Designing a nanobody against an aminomethyltransferase C-terminal domain-containing protein

A phenylalanine, one residue from the end of the target chain, offers a broad aromatic ring for a binder to gather around. It belongs to an aminomethyltransferase C-terminal domain-containing protein from Bacteroidota, and the binder is a nanobody of 116 residues. Nothing here is measured: every structure and every outcome is computed.

Target sequence: MPANLPFTKDFTARPILEAQKSAGPSRKLVGFEMIDKGIARHDYEICDKDGNPIGKVTSGTQAPSLGKAIGLGYVQTAFTVIDTEIFIKVRNSLLKAKVVKVPFA

Starting nanobody: EVQLVESGGGLVQAGGSLGLSCSASGLTSTILLWGWYRQAPGKQREFVARIFLEGNTEYADTVKGRFTISRDNAKNTVYLQMNSLKPEDTAVYYCSSYDEYLRSYWGQGTLVTVSS

The predicted pose of the binder on its target:
């Protein structure tokens, strides 16, 4: 029974949601290369060094002629500087990657 | 050398529809990301739509619900279906791509004019 869900306390969440909406996207698209062995797949979570979620992978592929795996993903704006370390969550592991491009910036 | 060539531009009445395509030639790599951008006279180039390798898409707010981006990986081609066109959609439309080697490519553009 969903009693009290549209409660007056819900009023405090609305300004926060509207502020997040009016501030625009908090994430930007980046290109990254894997430092640890592994391939980033669509929908894998991107984390900071402490395992906190900061983004999500949109594409990843093995680039055999380069001998490295690369990908695209959205990350929080603070993590978009070239050479920033980011971590791709693969099952129970965090695989280190590095931001190398901000395409179509 | 990789070349992107847009086609399908032209004159169309407001409320009408128009389909753009963009094909890549000279590719030796997988395209991770296709995009469409547009530039109206006297304005900065702006994002319109993008589509990733896995098929996920994103749109500018000004075109959501009216424009649809799609890709055909076998043909190295991206499409932009534009419905419910408005005079403010008048612009040169550019396709772009971003390959698996993190290289960017741009087309020369195709003009779309929407008359009232």
């Amino acid at each position: 029974m969903p009693a009290n869900l549209p409660f007056t306390k819900d009023f405090t969440a609305r300004p926060i949601l509207e502020a997040q909406k009016s501030a625009g996207p908090s994430r930007k698209l980046v290109g990254f290369e894997m430092i640890d062995k592994g391939i980033a797949r669509h929908d894998y979570e991107i984390c900071d060094k402490d395992g906190n979620p900061i983004g999500k992978v949109t594409s990843g592929t093995q680039a055999p002629s380069l001998g490295k795996a690369i990908g695209l993903g959205y990350v929080q704006t603070a993590f978009t500087v070239i050479d920033t370390e980011i971590f791709i969550k693969v099952r129970n592991s965090l695989l280190k990657a590095k931001v190398v491009k901000v395409p179509f910036a | 050398e990789v070349q992107l060539v847009e086609s399908g531009g032209g004159l169309v009445q407001a409320g009408g529809s128009l389909g753009l395509s963009c094909s890549a030639s000279g590719l030796t790599s997988t395209i991770l990301l296709w995009g469409w951008y547009r530039q109206a006279p006297g304005k900065q180039r702006e994002f319109v739509a993008r589509i990733f390798l896995e098929g996920n898409t994103e749109y500018a707010d000004t075109v959501k619900g009216r424009f649809t981006i799609s890709r055909d990986n076998a043909k190295n081609t991206v499409y932009l279906q534009m419905n419910s066109l408005k005079p403010e959609d008048t612009a040169v439309y550019y396709c772009s791509s971003y390959d698996e080697y993190l290289r960017s490519y741009w087309g020369q553009g195709t003009l779309v004019t929407v008359s009232s």

Numbering runs sequentially along each chain, not by an antibody scheme. In the starting model, that ring, target Phe104, meets binder Leu33, Tyr37, Ser96, Tyr98 and Trp106. The binder's loops, CDR1 to CDR3, also cover target Leu29, Ile70 and Leu72, a nonpolar patch on the strands. Each design is made from the running best.

We begin in CDR3, with glutamine in place of binder Tyr101. If this swap is made, binding is likely to be poorer. The tyrosine rests against Ser65 and Leu66 in a target helix. Glutamine offers less nonpolar surface, but the variant has no reliable pose in which to check that explanation.

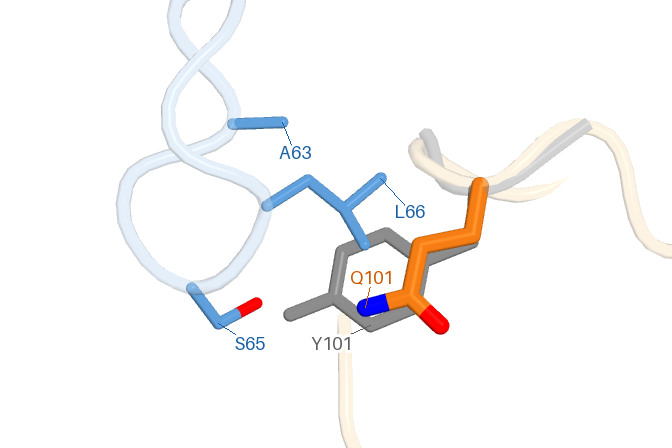
Glutamine (orange) in place of binder Tyr101 (gray), laid onto the earlier pose beside target Ala63, Ser65 and Leu66 (blue). Dashes in these pictures mark polar contacts in a single prediction; the text counts only contacts that most of the models share.

With lysine in place of binder Tyr101, affinity probably rises above the running best. Lysine keeps the contact with target Ser65, while binder Leu102 takes over target Leu66. The ring seems dispensable when a neighbor can cover that leucine. Lys101 is carried forward.

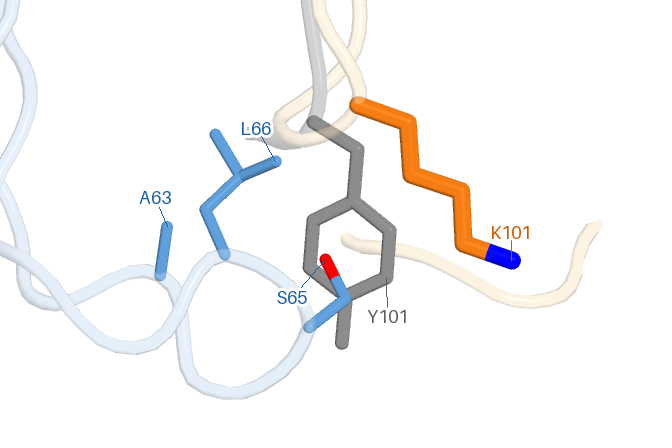
Lysine in place of binder Tyr101, with target Ala63, Ser65 and Leu66.

Putting alanine in place of binder Phe52, histidine in place of Glu58 and glutamate in place of Ser104 likely disfavors complex formation strongly. Beforehand, Phe52 in CDR2 covers target Leu29, Thr58, Ser59 and Leu72, Glu58 hydrogen-bonds to target Tyr74, and Ser104 meets target Phe104. The variant cannot be placed with confidence. Losing the large ring is a plausible cost, though any of the swaps could contribute.

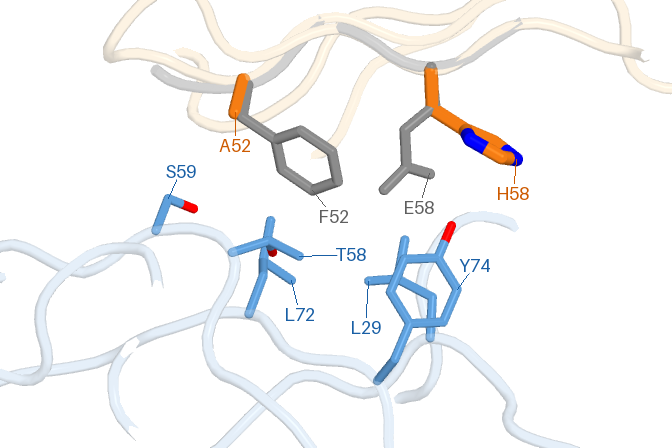
Alanine and histidine in place of binder Phe52 and Glu58, laid onto the earlier pose near target Leu29, Leu72 and Tyr74.

Computationally, the binder carrying aspartate in place of Glu100 binds favorably compared with the running best. Both acids only graze the target around Gln62 to Leu66, but binder Leu32 now reaches target Thr61. Perhaps the shorter CDR3 side chain lets the surfaces settle together while keeping the same charge. Asp100 stays.

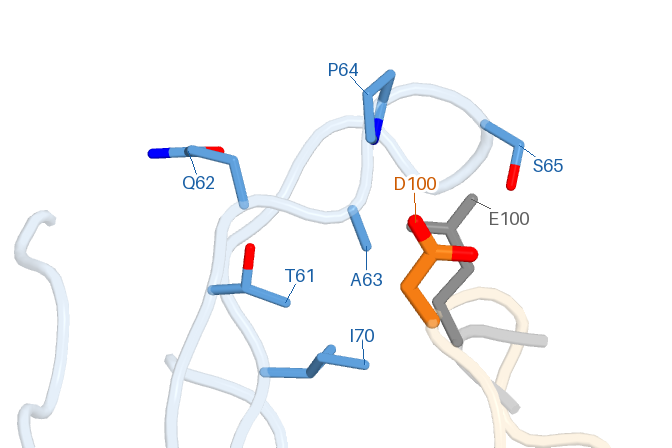
Aspartate in place of binder Glu100, with target Thr61 through Ser65 and Ile70.

The design with glutamate in place of binder Phe52, leucine in place of Glu54 and glycine in place of Ser96 probably binds far worse. Glu52 hydrogen-bonds to target Thr58 but gives up Leu29 and Ser59. Leu54 loses target His42, Gly96 only brushes target Phe104, and binder Leu32 leaves target Thr61 and Leu72. New CDR3 contacts along target Lys101 to Pro103 do not compensate. A charge beside nonpolar residues may be costly, but its share is not isolated.

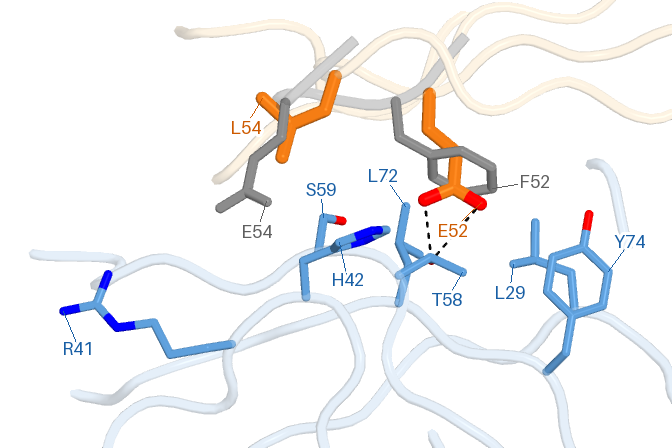
Glutamate and leucine in place of binder Phe52 and Glu54, with target Leu29, His42, Thr58 and Leu72.

If glycine goes in place of binder Ser104, binding is likely to be poorer. The serine's contact with target Phe104 disappears, the pose moves, and binder Leu102 loses target Leu66. Glycine removes a side chain and frees the backbone, which may unsettle CDR3 in this sequence.

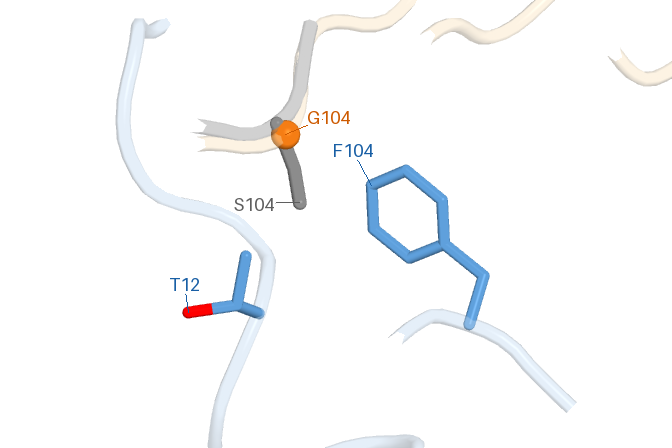
Glycine in place of binder Ser104, with the old binder laid onto the new pose near target Thr12 and Phe104.

With tyrosine in place of binder Arg50, affinity probably sinks far below the running best. This CDR2 arginine hydrogen-bonds to target Tyr74, and the variant finds no dependable pose. A rigid ring may fit poorly among the present neighbors.

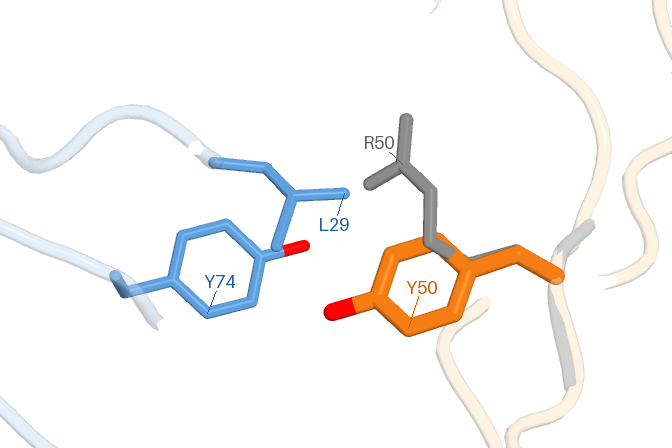
Tyrosine in place of binder Arg50, laid onto the earlier pose beside target Leu29 and Tyr74.

Combining tyrosine in place of binder Arg50, phenylalanine in place of Tyr98 and glycine in place of Ser104 likely favors complex formation strongly. Tyr50 lies against target Leu29 and Phe104. Phe98 keeps target Leu72, Pro103 and Phe104 and trades Lys101 for Val102, while Gly104 only skims the surface. Binder Leu102 gains target Glu33, and the hydrogen bonds from binder positions 50 and 58 to target Tyr74 disappear.

Notice that the swaps at 50 and 104 each lose ground alone, so their effects depend on context. Removing a hydroxyl at 98 and a side chain at 104 may let the rings fit together around target Phe104. Phe98 is never tried alone, so credit belongs to the combination, which becomes the running best.

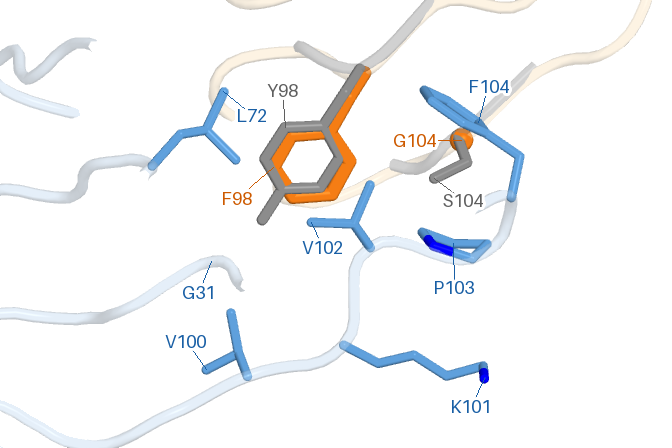
Phenylalanine and glycine in place of binder Tyr98 and Ser104, with target Leu72 and Val100 through Phe104.

Computationally, the binder carrying glutamine in place of its Lys101 binds unfavorably compared with the running best. Contact with target Ser65 becomes marginal, and binder Leu102 loses target Glu33 and Val100. Glutamine now trails both tyrosine and lysine, perhaps because their longer side chains brace the loop against the helix.

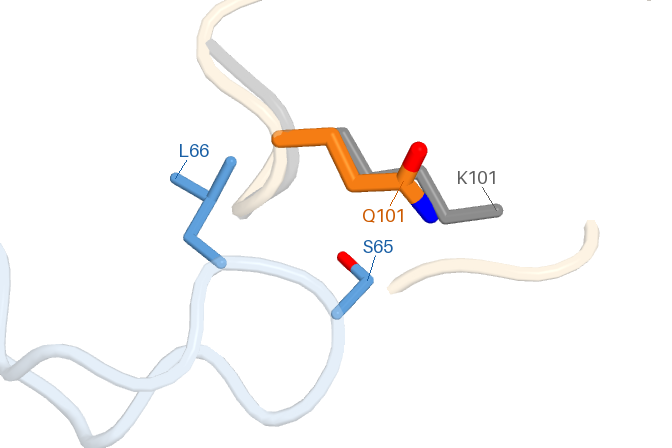
Glutamine in place of binder Lys101, with the old binder laid onto the new pose near target Ser65 and Leu66.

The design with isoleucine in place of binder Thr30 binds the target worse, probably. Neither residue holds a lasting target contact from this CDR1 position, so the contacts do not explain the result.

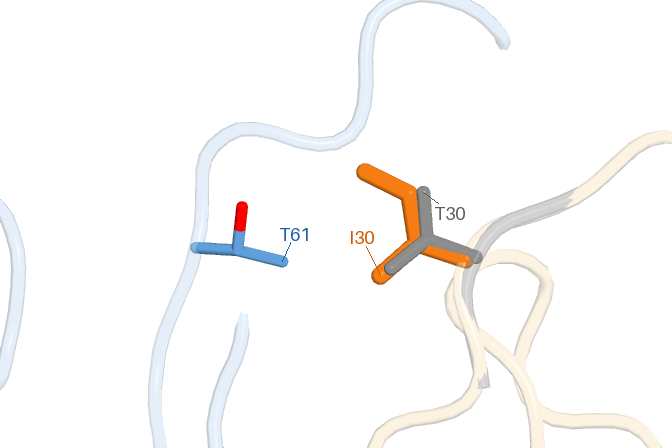
Isoleucine in place of binder Thr30, with the old binder laid onto the new pose near target Thr61.

If threonine goes in place of binder Leu32, binding is likely to be much poorer. This CDR1 leucine sits against target Thr61, Ile70 and Leu72, and no trustworthy pose emerges after the swap. Threonine is shorter and more polar, and presumably cannot cover the same patch.

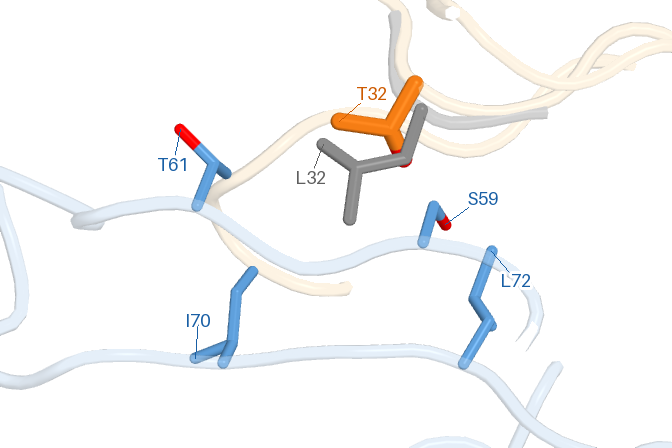
Threonine in place of binder Leu32, laid onto the earlier pose near target Thr61, Ile70 and Leu72.

With glycine in place of binder Asn56, affinity probably falls far below the running best. The CDR2 asparagine hydrogen-bonds to target His42 and the backbone of target Thr58, whereas glycine holds neither. Binder Glu54 picks up His42, but CDR3 loses contacts with target Ser65 and Val100. The amide appears to anchor this polar edge of the site.

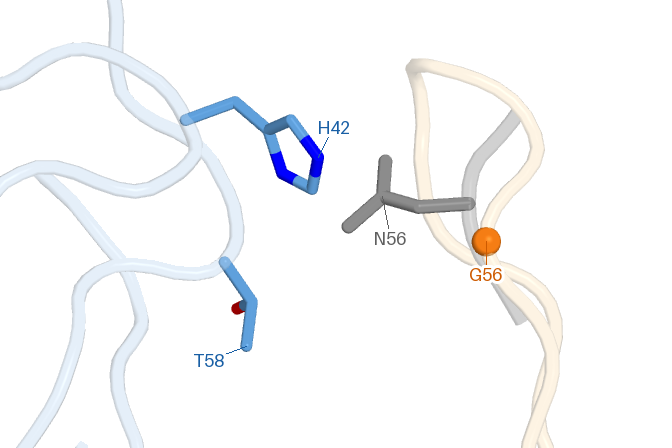
Glycine in place of binder Asn56, with target His42 and Thr58.

Putting isoleucine in place of binder Leu33, glycine in place of Phe52 and leucine in place of Phe98 likely disfavors complex formation strongly. The original residues all meet target Leu72, and Leu33 and Phe98 also meet target Phe104. The variant's placement is uncertain. Thinning this shared nonpolar core is a reasonable explanation, without singling out a swap.

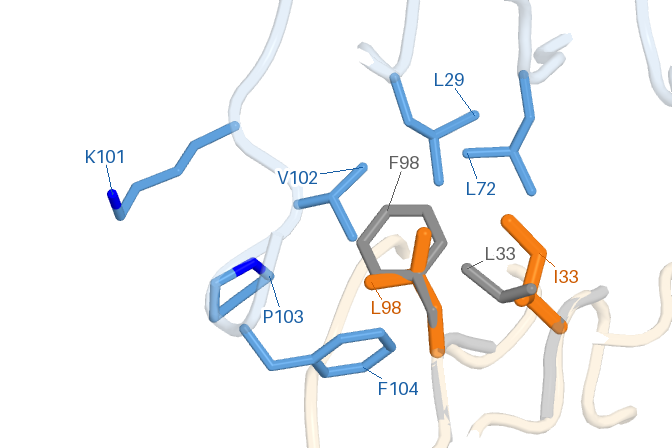
Leucine and isoleucine in place of binder Phe98 and Leu33, laid onto the earlier pose near target Leu72, Pro103 and Phe104.

Computationally, the binder carrying valine in place of Gly104 compares unfavorably with the running best. Valine makes fuller contact with target Pro103 and Phe104. However, binder Tyr37 loses its hydrogen bond to the Phe104 backbone, and binder Phe98 exchanges target Val102 and Phe104 for Lys101. The added bulk seems to displace more useful contacts.

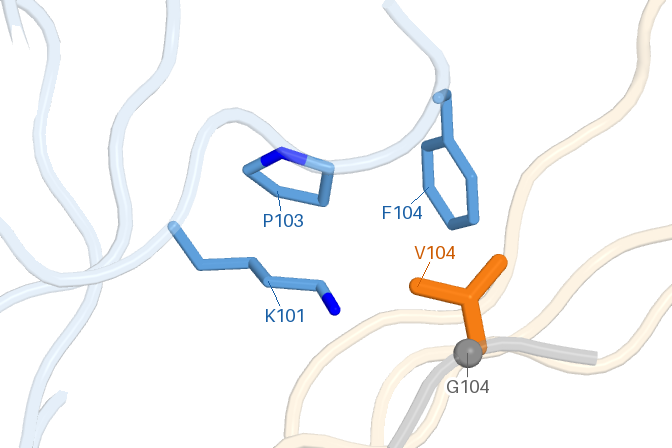
Valine in place of binder Gly104, with target Lys101, Pro103 and Phe104.

The design with methionine in place of binder Glu58 probably binds far worse. In the running best, this CDR2 glutamate leans on target Tyr74 without a hydrogen bond, and methionine yields no convincing pose. Charge or polarity may matter, but that contact does not explain so large a loss.

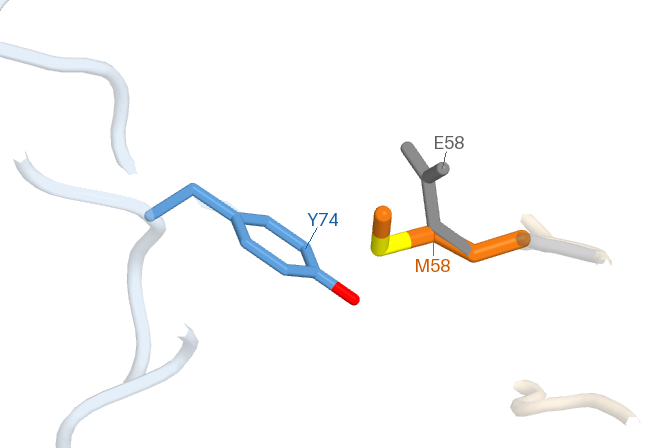
Methionine in place of binder Glu58, laid onto the earlier pose beside target Tyr74.

If the binder takes asparagine in place of Leu32, histidine in place of Phe52 and phenylalanine in place of Leu102, binding is likely to be much poorer. The original residues together cover target Leu29, Leu66, Ile70, Leu72 and Val100, and the variant has no reliable placement. Added polarity at 32 and 52, or bulk at 102, could be responsible.

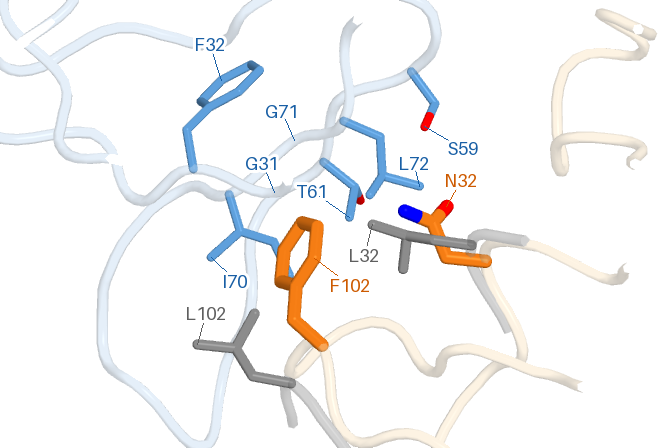
Phenylalanine and asparagine in place of binder Leu102 and Leu32, laid onto the earlier pose near target Thr61, Ile70 and Leu72.

With valine in place of binder Leu53, histidine in place of Asn56 and tyrosine in place of Leu102, affinity probably sinks far below the running best. Val53 loses a light touch on target Ser59 to Thr61. His56 still meets target His42, but without the asparagine's hydrogen bonds. Tyr102 gains a hydrogen bond to target Glu33, while binder Leu32 loses target Thr61 and Leu72. The lost bonds at 56 echo the glycine design, although the swaps cannot be separated here.

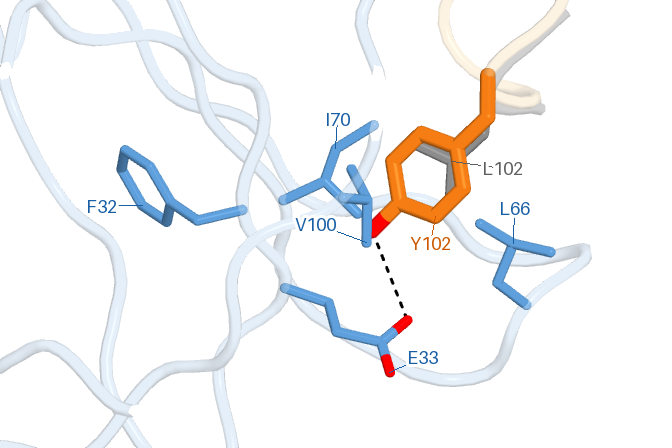
Tyrosine in place of binder Leu102, with target Glu33, Leu66, Ile70 and Val100.

Leucine in place of binder Phe98, on its own, likely disfavors complex formation strongly. Leucine still reaches target Leu72 and Val102 to Phe104, but the binder shifts. Its Leu32 and Leu53 gain backbone hydrogen bonds to target Ser59. Meanwhile, binder Tyr50 leaves target Phe104, Asn56 loses its bond to target His42, and binder Lys101 leaves target Ser65. The flat ring may set the alignment of the whole interface.

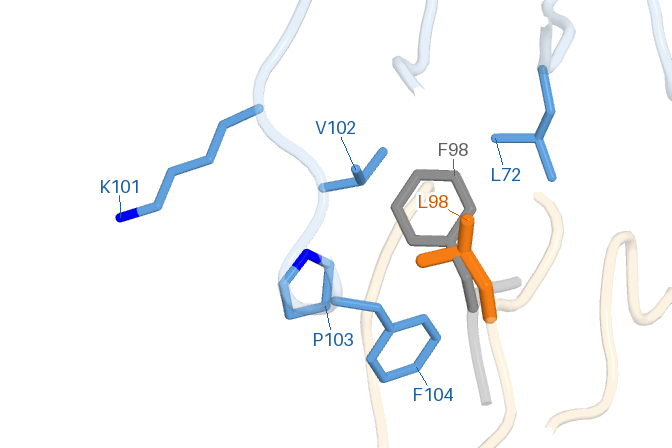
Leucine in place of binder Phe98, with target Leu72 and Lys101 through Phe104.

The best design overall carries Tyr50, Phe98, Asp100, Lys101 and Gly104. It is predicted to bind far better than the start, with a confidently modelled interface.

Final sequence: EVQLVESGGGLVQAGGSLGLSCSASGLTSTILLWGWYRQAPGKQREFVAYIFLEGNTEYADTVKGRFTISRDNAKNTVYLQMNSLKPEDTAVYYCSSFDDKLRGYWGQGTLVTVSS

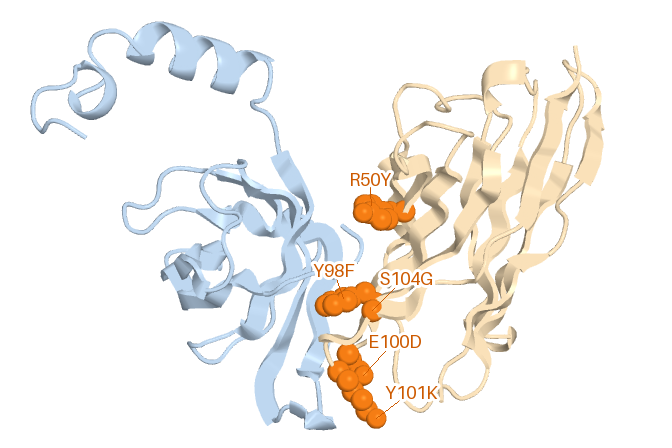
The final complex, with the target pale blue, the binder pale orange and side chains that differ from the start as orange spheres.

The predictions favor a binder that covers target Leu29, Ile70, Leu72 and Phe104 with well-fitted nonpolar side chains. That means leucines at binder positions 32, 33 and 102 and phenylalanines at 52 and 98, with Tyr37, Ser96 and Trp106 completing the surroundings of target Phe104. Tyr50 and Gly104 are favored in combination with Phe98, though neither is favored as a lone swap. Around this core, the models prefer a hydrogen-bonding asparagine at binder 56, glutamate at 58, aspartate at 100 and lysine at 101.

They disfavor shrinking the core residues or making them polar, removing the amide at 56, and placing isoleucine at 30, methionine at 58, glutamine at 101 or valine at 104. In these predictions, a new contact is worth little if the nonpolar core or the anchor on target His42 is disturbed to make it.